How can a small helical protein hold a surface that is greasy in the middle but polar and partly acidic at its rim? Oily side chains must fill the center without crowding one another, while the edge calls for hydrogen bonds and compatible charges. The target is the EIIA component of an ascorbate-specific PTS system from Brachyspira, and the binder is a 71-residue minibinder. All structures and binding effects here are computed by a model, not measured in the laboratory.

Target sequence: MIDPIELSLSKNLYKANIKSKNWQDALRETAEILEANNCITKNYVEKIIEDSFKLNFYYVIGENIAIPHTSPEFGAIKTSIAITTSKNGIYFENHEFNPVKVIFMISVLKTDDHIDFIMKIADILQNRDFIYNLSNCMNDNELKNVLSNHIKN

Starting binder, the first incumbent: MSRREREKRLEILLFAFIASYFYLYNPDDDDIDVDEIKEEFKEWAEKNGLEMLSDEELEELIEERLRRLRR

In silico complex, binder last:
Amino acid sequence: MIDPIELSLSKNLYKANIKSKNWQDALRETAEILEANNCITKNYVEKIIEDSFKLNFYYVIGENIAIPHTSPEFGAIKTSIAITTSKNGIYFENHEFNPVKVIFMISVLKTDDHIDFIMKIADILQNRDFIYNLSNCMNDNELKNVLSNHIKN
Amino acid sequence: MSRREREKRLEILLFAFIASYFYLYNPDDDDIDVDEIKEEFKEWAEKNGLEMLSDEELEELIEERLRRLRR
């Protein structure tokens, strides 16, 4: 399976330094990237938002890091990933890992290896220097460069 | 890499695994099988060449994470 960062970069599925006022708007803004490219339905992100309180933000997996995703039956159209960043950070209520500064919204088709795709992303997200570089991007050109440098390595 | 840095890396991987495994299979299930999550994660980790915590440490991390996810 293709490198998830390469997938986002090659299809221009990223947006730097989003100014969303709350976590719901941050998720919807990130989802709009995938929706516009016919990768998910609107229901996909709404299911994630609906489940967020039930499962105490299950997709917030470490300091500054969220990997929002849900089952493909709720609206995955293509296996894809959208990357957004927030320099000031977004607060997912009182979560211990706040503020979230990088959002990797993930859609994986039922026919693809869900665990493999997500775990490759999680492995990449362990790198604190990478997270720092992503979160400090002021614009999409800087974000493109950070993503490109990751692929070259 | 220090032991503490290694443990923090494993936590991110474990929490991503739990998010995907737990939600994919039974997001509303009250009786999550900690031993199953542990064994599945260990199997994945072995395939990927990762050093692992003791079973006791891993079980404790899984239990604590599940507790926080449910309430």
């Amino acid at each position: 399976m293709i490198d998830p960062i390469e997938l986002s970069l090659s299809k221009n599925l990223y947006k730097a330094n989003i100014k969303s006022k709350n976590w719901q708007d941050a998720l919807r803004e990130t989802a709009e990237i995938l929706e516009a490219n016919n990768c998910i339905t609107k229901n996909y992100v709404e299911k994630i938002i609906e489940d967020s309180f039930k499962l105490n933000f299950y997709y917030v997996i470490g300091e500054n890091i969220a990997i929002p995703h849900t089952s493909p039956e709720f609206g995955a159209i293509k296996t894809s990933i959208a990357i957004t960043t927030s320099k000031n950070g977004i607060y997912f209520e009182n979560h211990e890992f706040n503020p979230v500064k990088v959002i990797f919204m993930i859609s994986v088709l039922k026919t693809d290896d869900h665990i493999d795709f997500i775990m490759k992303i999680a492995d990449i997200l362990q790198n604190r220097d990478f997270i720092y570089n992503l979160s400090n991007c002021m614009n999409d050109n800087e974000l493109k460069n950070v993503l490109s440098n990751h692929i070259k390595n | 890499m220090s032991r503490r840095e290694r443990e923090k890396r494993l936590e991110i991987l474990l929490f991503a695994f739990i998010a995907s495994y737990f939600y994919l299979y039974n997001p509303d299930d009250d009786d999550i099988d900690v031993d199953e999550i542990k064994e599945e994660f260990k199997e994945w980790a072995e395939k990927n060449g990762l050093e692992m915590l003791s079973d006791e440490e891993l079980e404790e991390l899984i239990e604590e994470r599940l507790r926080r996810l449910r309430r």

## Design 1

On the binder's helix 1, I12 lies on target Q126 and L13 reaches M119, A122, D123 and Q126; on helix 3, L69 covers Y58. What does I12V+L13E+L69K do?

Prediction: the trio is strongly disfavored by the calculation, and the incumbent stays. E13 hydrogen-bonds to Q126 but loses A122 and sits near D123, V12 adds I61, and K69 trades Y58 for L55. Like charges at E13 and D123 probably contribute, though the three replacements are not separated.

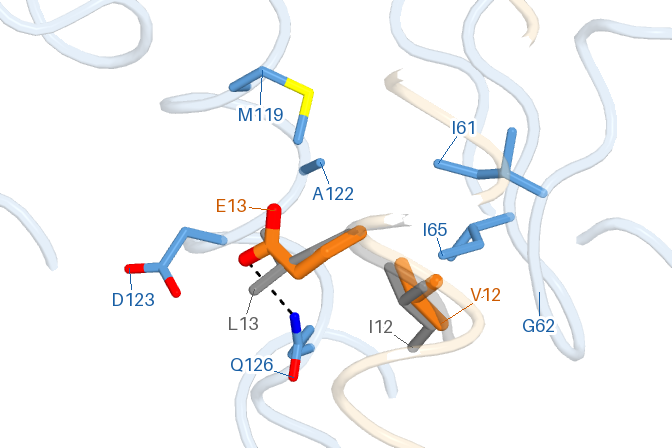
Close-up of I12V and L13E, with old side chains gray, new ones orange and the target's residues blue, including M119, D123 and Q126. Here and below, any dashes link polar atoms that lie close in one sampled model; some don't hold up in repeat predictions, and the text doesn't count them.

## Design 2

Now only L69 changes, beside target Y58. How does an aromatic ring do there, in L69F?

Prediction: this single replacement is predicted to weaken binding, so the incumbent is kept. F69 still covers Y58, but binder Y23, on helix 1, loses its contact with D51 and its hydrogen bond to T70. The larger, stiffer ring may suit this spot less well than leucine.

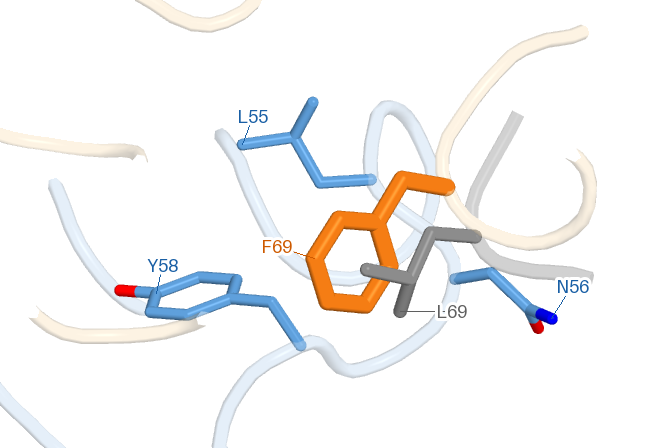
Close-up of L69F near target residues L55, N56 and Y58.

## Design 3

Three helix 1 residues change together: R9, hydrogen-bonded to target Q126; F15, against I61 and F97; and F17, against I115 and M119. What follows from R9Y+F15L+F17M?

Prediction: binding is much weaker in the model, and the incumbent remains. Y9 keeps contact with Q126 without the hydrogen bond, L15 loses F97, M17 loses I115, and the whole pose shifts. Losing two aromatic rings from a greasy surface is a plausible cause, but no single replacement can be blamed.

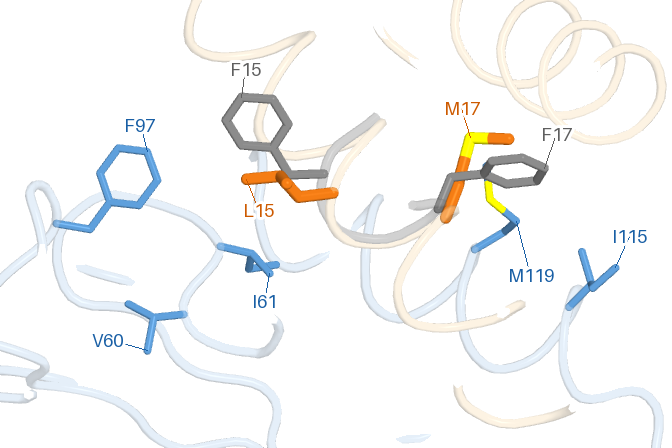
Close-up of F15L and F17M near target residues I61, F97, I115 and M119.

## Design 4

A16 on helix 1 only grazes the target's greasy center. Can it take a larger side chain, in A16L+F17Y+L69I?

Prediction: the combination is predicted to be severely damaging, and the incumbent is unchanged. L16 gains firm contact with I61, I67, I118 and A122, and I69 adds L55 to Y58. Yet Y17 loses M119, and the unaltered F15 loses both I61 and F97. Perhaps the added bulk at 16 displaces F15.

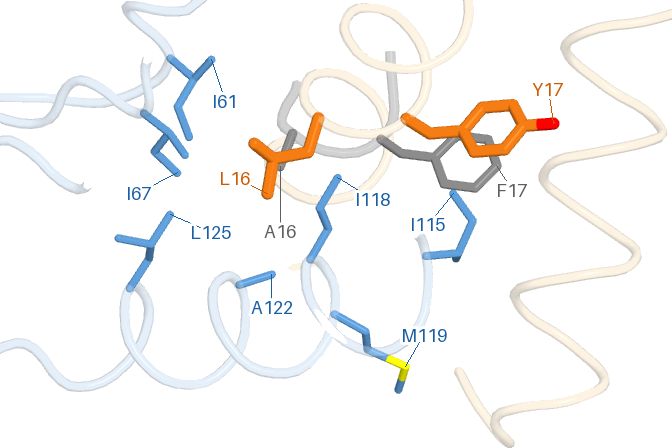
Close-up of A16L and F17Y near target residues I61, I67, I118 and M119.

## Design 5

A19 touches target Y58, and S20 touches I118, both from helix 1; F41, on helix 2, only grazes M119. What happens with A19L+S20A+F41L?

Prediction: the calculation strongly disfavors this design, leaving the incumbent in place. L19 reaches Y58, I67 and H69, A20 keeps I118, and L41 loses its slight contact. The pose also shifts, costing F15 its contact with F97 and Y23 its hydrogen bond to D51. Extra size at 19 may force that shift, but the design does not isolate it.

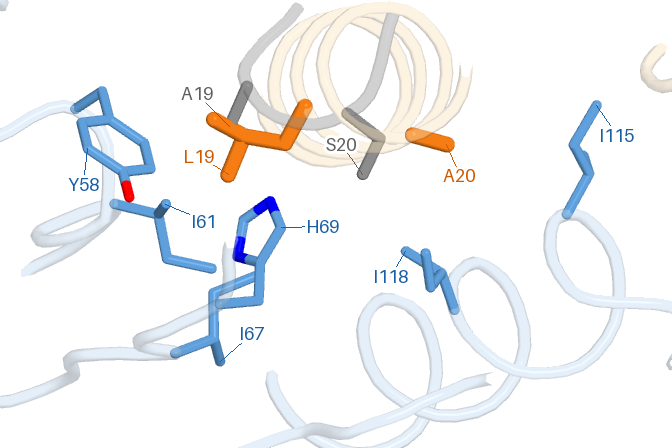
Close-up of A19L and S20A near target residues Y58, I67, H69 and I118.

## Design 6

Does the interface accept a polar side chain at 15 and conservative changes at 9 and 69, in R9K+F15N+L69M?

Prediction: the set is tolerated, with predicted binding about level, so the incumbent is not replaced. K9 barely meets Q126, and M69 still covers Y58. N15 loses F97 but keeps I61 and hydrogen-bonds to its backbone, which may offset some of the lost greasy contact.

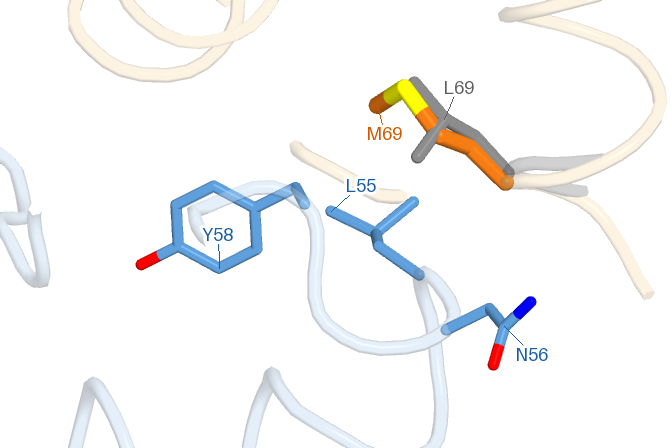
Close-up of L69M near target residues L55, N56 and Y58.

## Design 7

What if position 12 gains a ring, 20 loses a hydroxyl and 69 becomes proline, in I12F+S20A+L69P?

Prediction: no clear change in binding is expected, and the incumbent stands. F12 spreads over I61, G62, I65, A122, L125 and Q126, and A20 keeps I118. P69 touches nothing steadily, and Y23 loses its hydrogen bonds to D51 and T70. The ring's broad greasy contact may balance these losses.

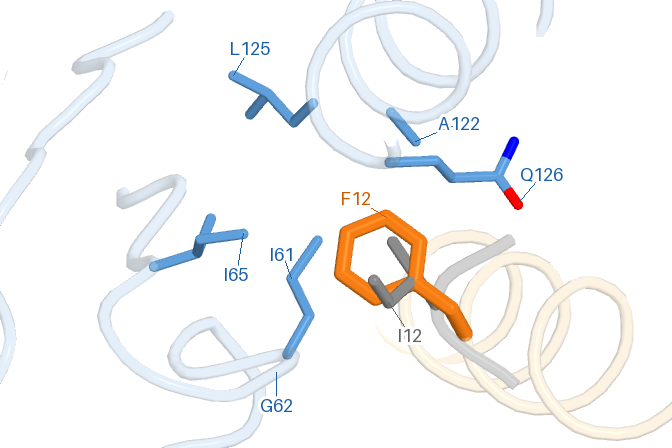
Close-up of I12F near target residues I61, I65, A122, L125 and Q126.

## Design 8

Position 69 is tested alone again, now with a flexible side chain. How does L69M compare with leucine against target Y58?

Prediction: L69M is tolerated, with binding modelled as about equal; the incumbent is retained. M69 still covers Y58. Y23 drops D51 and turns to H69, S71 and H114. Methionine is greasy and similar in size to leucine, which fits the near-neutral result.

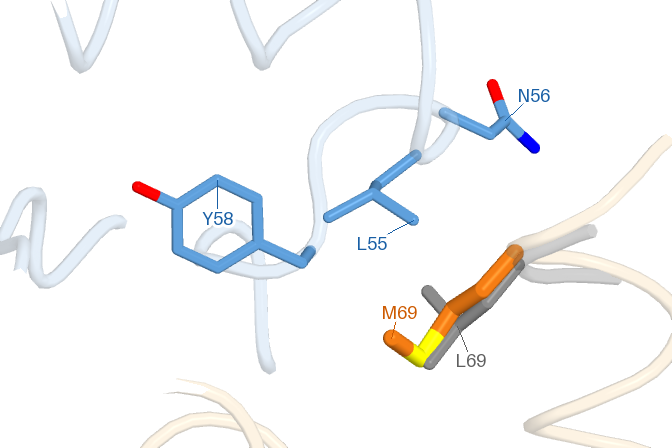
Close-up of L69M near target residues L55, N56 and Y58.

## Design 9

Y23 hydrogen-bonds to target D51 and T70 and also covers L55 and Y58. What happens when it shrinks while two neighbors on helix 1 grow, in L13F+A19R+Y23S?

Prediction: this design is predicted to be highly damaging, and the incumbent holds. The model settles on no reliable pose, so the contacts cannot explain the result. Serine's small polar side chain could supply little greasy contact at 23, but the three replacements remain entangled.

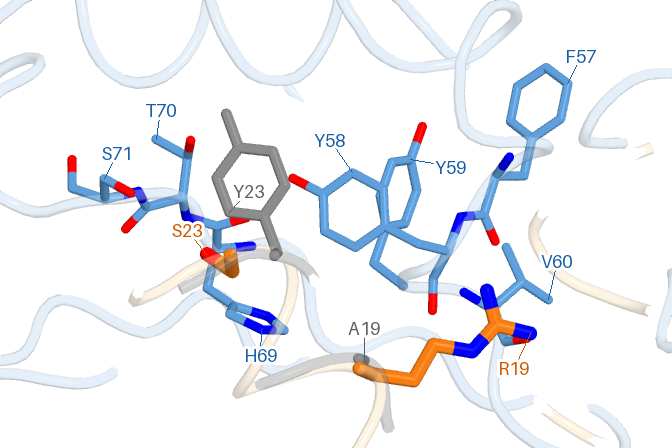
Close-up of A19R and Y23S near target residues Y58, H69, T70 and S71.

## Design 10

Does a hydroxyl on the ring at 15 matter, in F15Y+E46K+L69P? E46, on helix 2, has no steady target contact.

Prediction: predicted binding is weaker, and the incumbent stays. Y15 keeps both I61 and F97, and K46 is as detached as E46 was. P69 loses Y58, while Y23 loses D51 and its hydrogen bond to T70. Lost contact at 69 may contribute, but proline there was tolerated in an earlier combination, so the cause is unsettled.

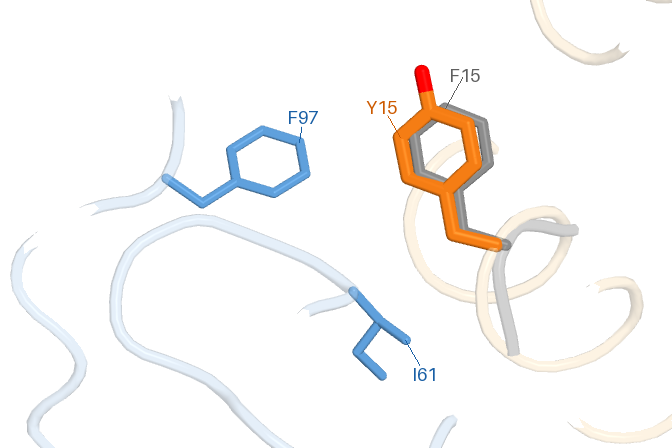
Close-up of F15Y near target residues I61 and F97.

## Design 11

On helix 3, the side chain of R65 hydrogen-bonds to the backbone of target Y58 and V60. R68 forms a salt bridge with E96, and its own backbone hydrogen-bonds to N56. What does A19H+R65L+R68N do?

Prediction: the calculation ranks this far below the incumbent, which is kept. No trustworthy pose emerges, so new contacts cannot be read. Leucine cannot replace arginine's side-chain hydrogen bonds, and neutral asparagine cannot form the salt bridge; either loss may matter.

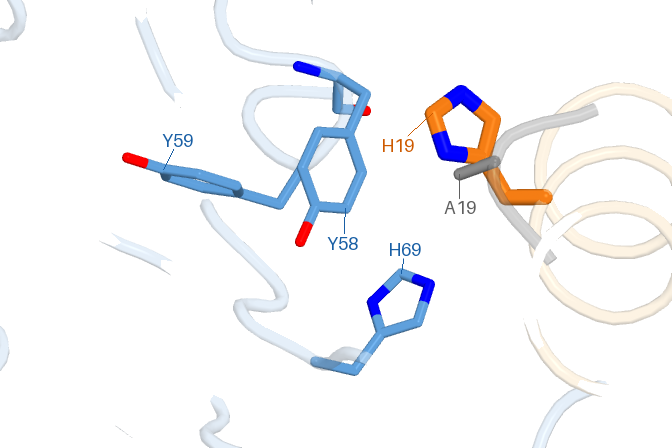
Close-up of A19H near target residues Y58, Y59 and H69.

## Design 12

Can a purely greasy side chain stand in for the hydrogen-bonding tyrosine at 23? The only replacement is Y23I.

Prediction: Y23I is favored by the calculation and becomes the new incumbent. I23 gives up both hydrogen bonds and the contacts with D51 and L55, but keeps Y58 and T70 and adds S71. Isoleucine has no hydroxyl needing a polar partner, which may help here.

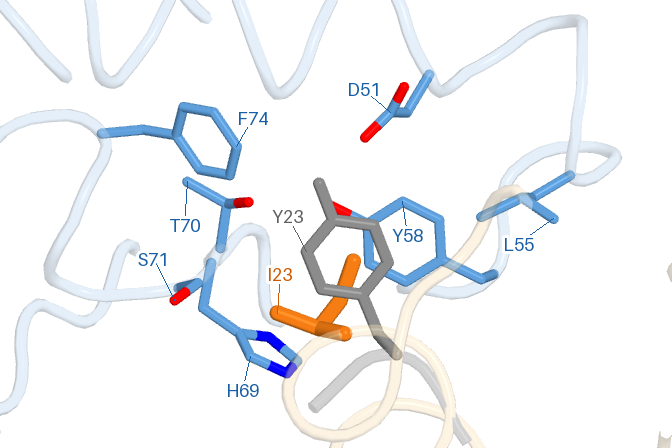
Close-up of Y23I near target residues D51, L55, Y58, T70 and S71.

## Design 13

In this new incumbent, I12 touches target I61 and Q126. What does a larger aromatic side chain do by itself, in I12F?

Prediction: binding is expected to stay about the same, so the incumbent does not change. F12 adds G62, I65, A122 and L125, while F15 loses I61 and I23 loses S71. The wider greasy contact may be offset by those losses nearby.

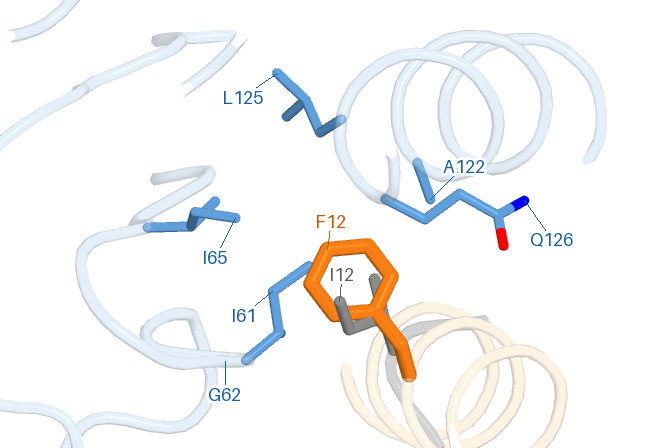
Close-up of I12F near target residues I61, I65, A122, L125 and Q126.

## Design 14

R9 now only grazes target Q126. Does its positive charge matter, in R9Q?

Prediction: the replacement is tolerated, with no clear change in predicted binding, and the incumbent continues. Q9 grazes Q126 just as R9 did. With so little contact at stake, losing the charge plausibly costs little.

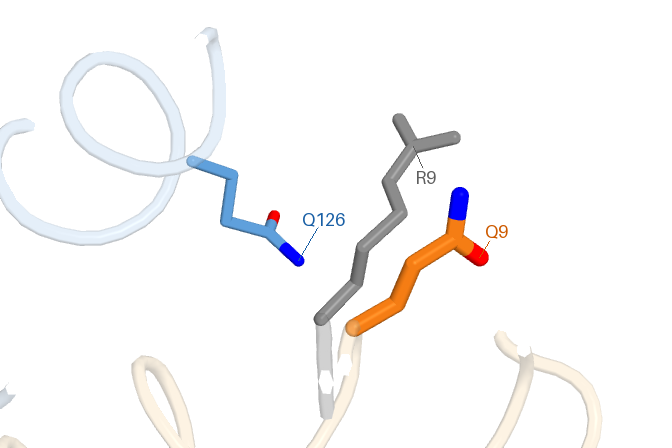
Close-up of R9Q near target residue Q126.

## Design 15

S20 lies loosely near target I115 and I118, L24 touches H114 and I115 from the end of helix 1, and R71, in the terminal loop, grazes N56. How does S20A+L24K+R71Q fare?

Prediction: together these replacements are predicted to strengthen binding, and they are carried forward as the new incumbent. A20 makes firmer contact with I115 and I118, K24 keeps I115 but loses H114, and Q71 still only grazes N56. Removing serine's hydroxyl beside two isoleucines may help, though its share is not isolated.

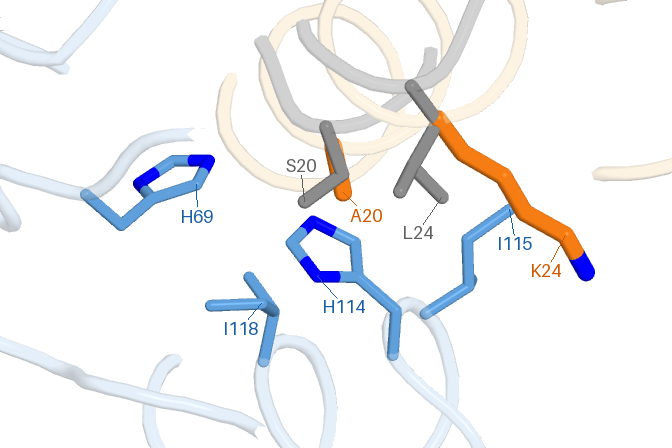
Close-up of S20A and L24K near target residues H69, H114, I115 and I118.

## Design 16

Phenylalanine returns at 12 alongside two replacements at the margins: F22, which grazes target L55, and I32, a loop residue without steady contact. What does I12F+F22L+I32V do?

Prediction: the set is predicted to be advantageous and becomes the incumbent. F12 again covers I61, G62, I65, A122, L125 and Q126; L22 loses its slight contact, and V32 still has none. Because I12F alone was about neutral, the gain cannot be assigned to the ring, and the contacts do not explain what the other two add.

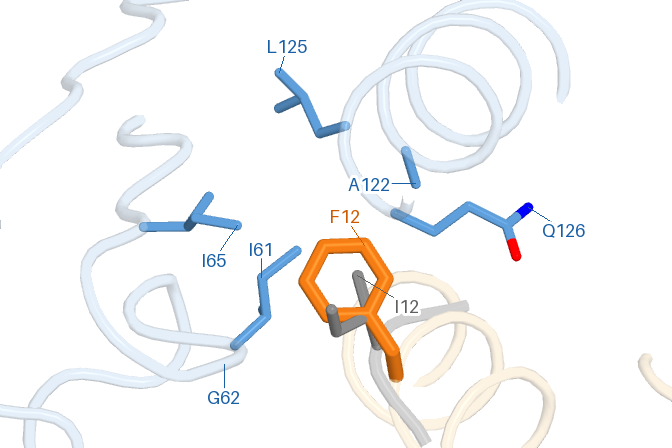
Close-up of I12F near target residues I61, I65, A122, L125 and Q126.

## The overall best

The last incumbent is the best design overall. It is predicted to bind far more strongly than the starting binder, with a confidently modelled interface.

Final binder: MSRREREKRLEFLLFAFIAAYLIKYNPDDDDVDVDEIKEEFKEWAEKNGLEMLSDEELEELIEERLRRLRQ

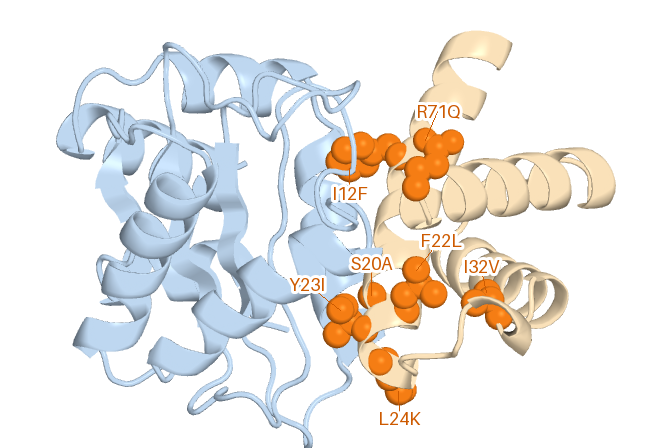
The whole final complex, target pale blue and binder pale orange, with side chains that differ from the start as orange spheres.

## What this target wants

The predictions favor a greasy helix 1 against the target's center. At 23, isoleucine beats tyrosine in a direct comparison, so hydrogen bonds are not automatically worth keeping. At 12, a broad aromatic ring is acceptable, but its benefit is unproven alone. Alanine at 20 appears in designs with very different outcomes, including a favored one, so its value depends on context or partners.

Phenylalanine at 15 and 17 supplies much of the central contact. Most designs altering these positions fare worse, though always in combinations, and one containing N15 is tolerated. Small alanines at 16 and 19 look prudent: every design enlarging either is strongly disfavored, again never in isolation. At 13, leucine is the safer choice, and an acid near target D123 is best avoided.

On helix 3, keeping R65 and R68 preserves polar links to the target's rim, although their separate worth is untested. Position 69 accepts leucine or methionine, while phenylalanine is disfavored and proline gives mixed results. Position 9 is more forgiving, since glutamine alone is tolerated. Above all, the predictions favor judging a replacement by its effect on neighbors as well as by the contacts it gains.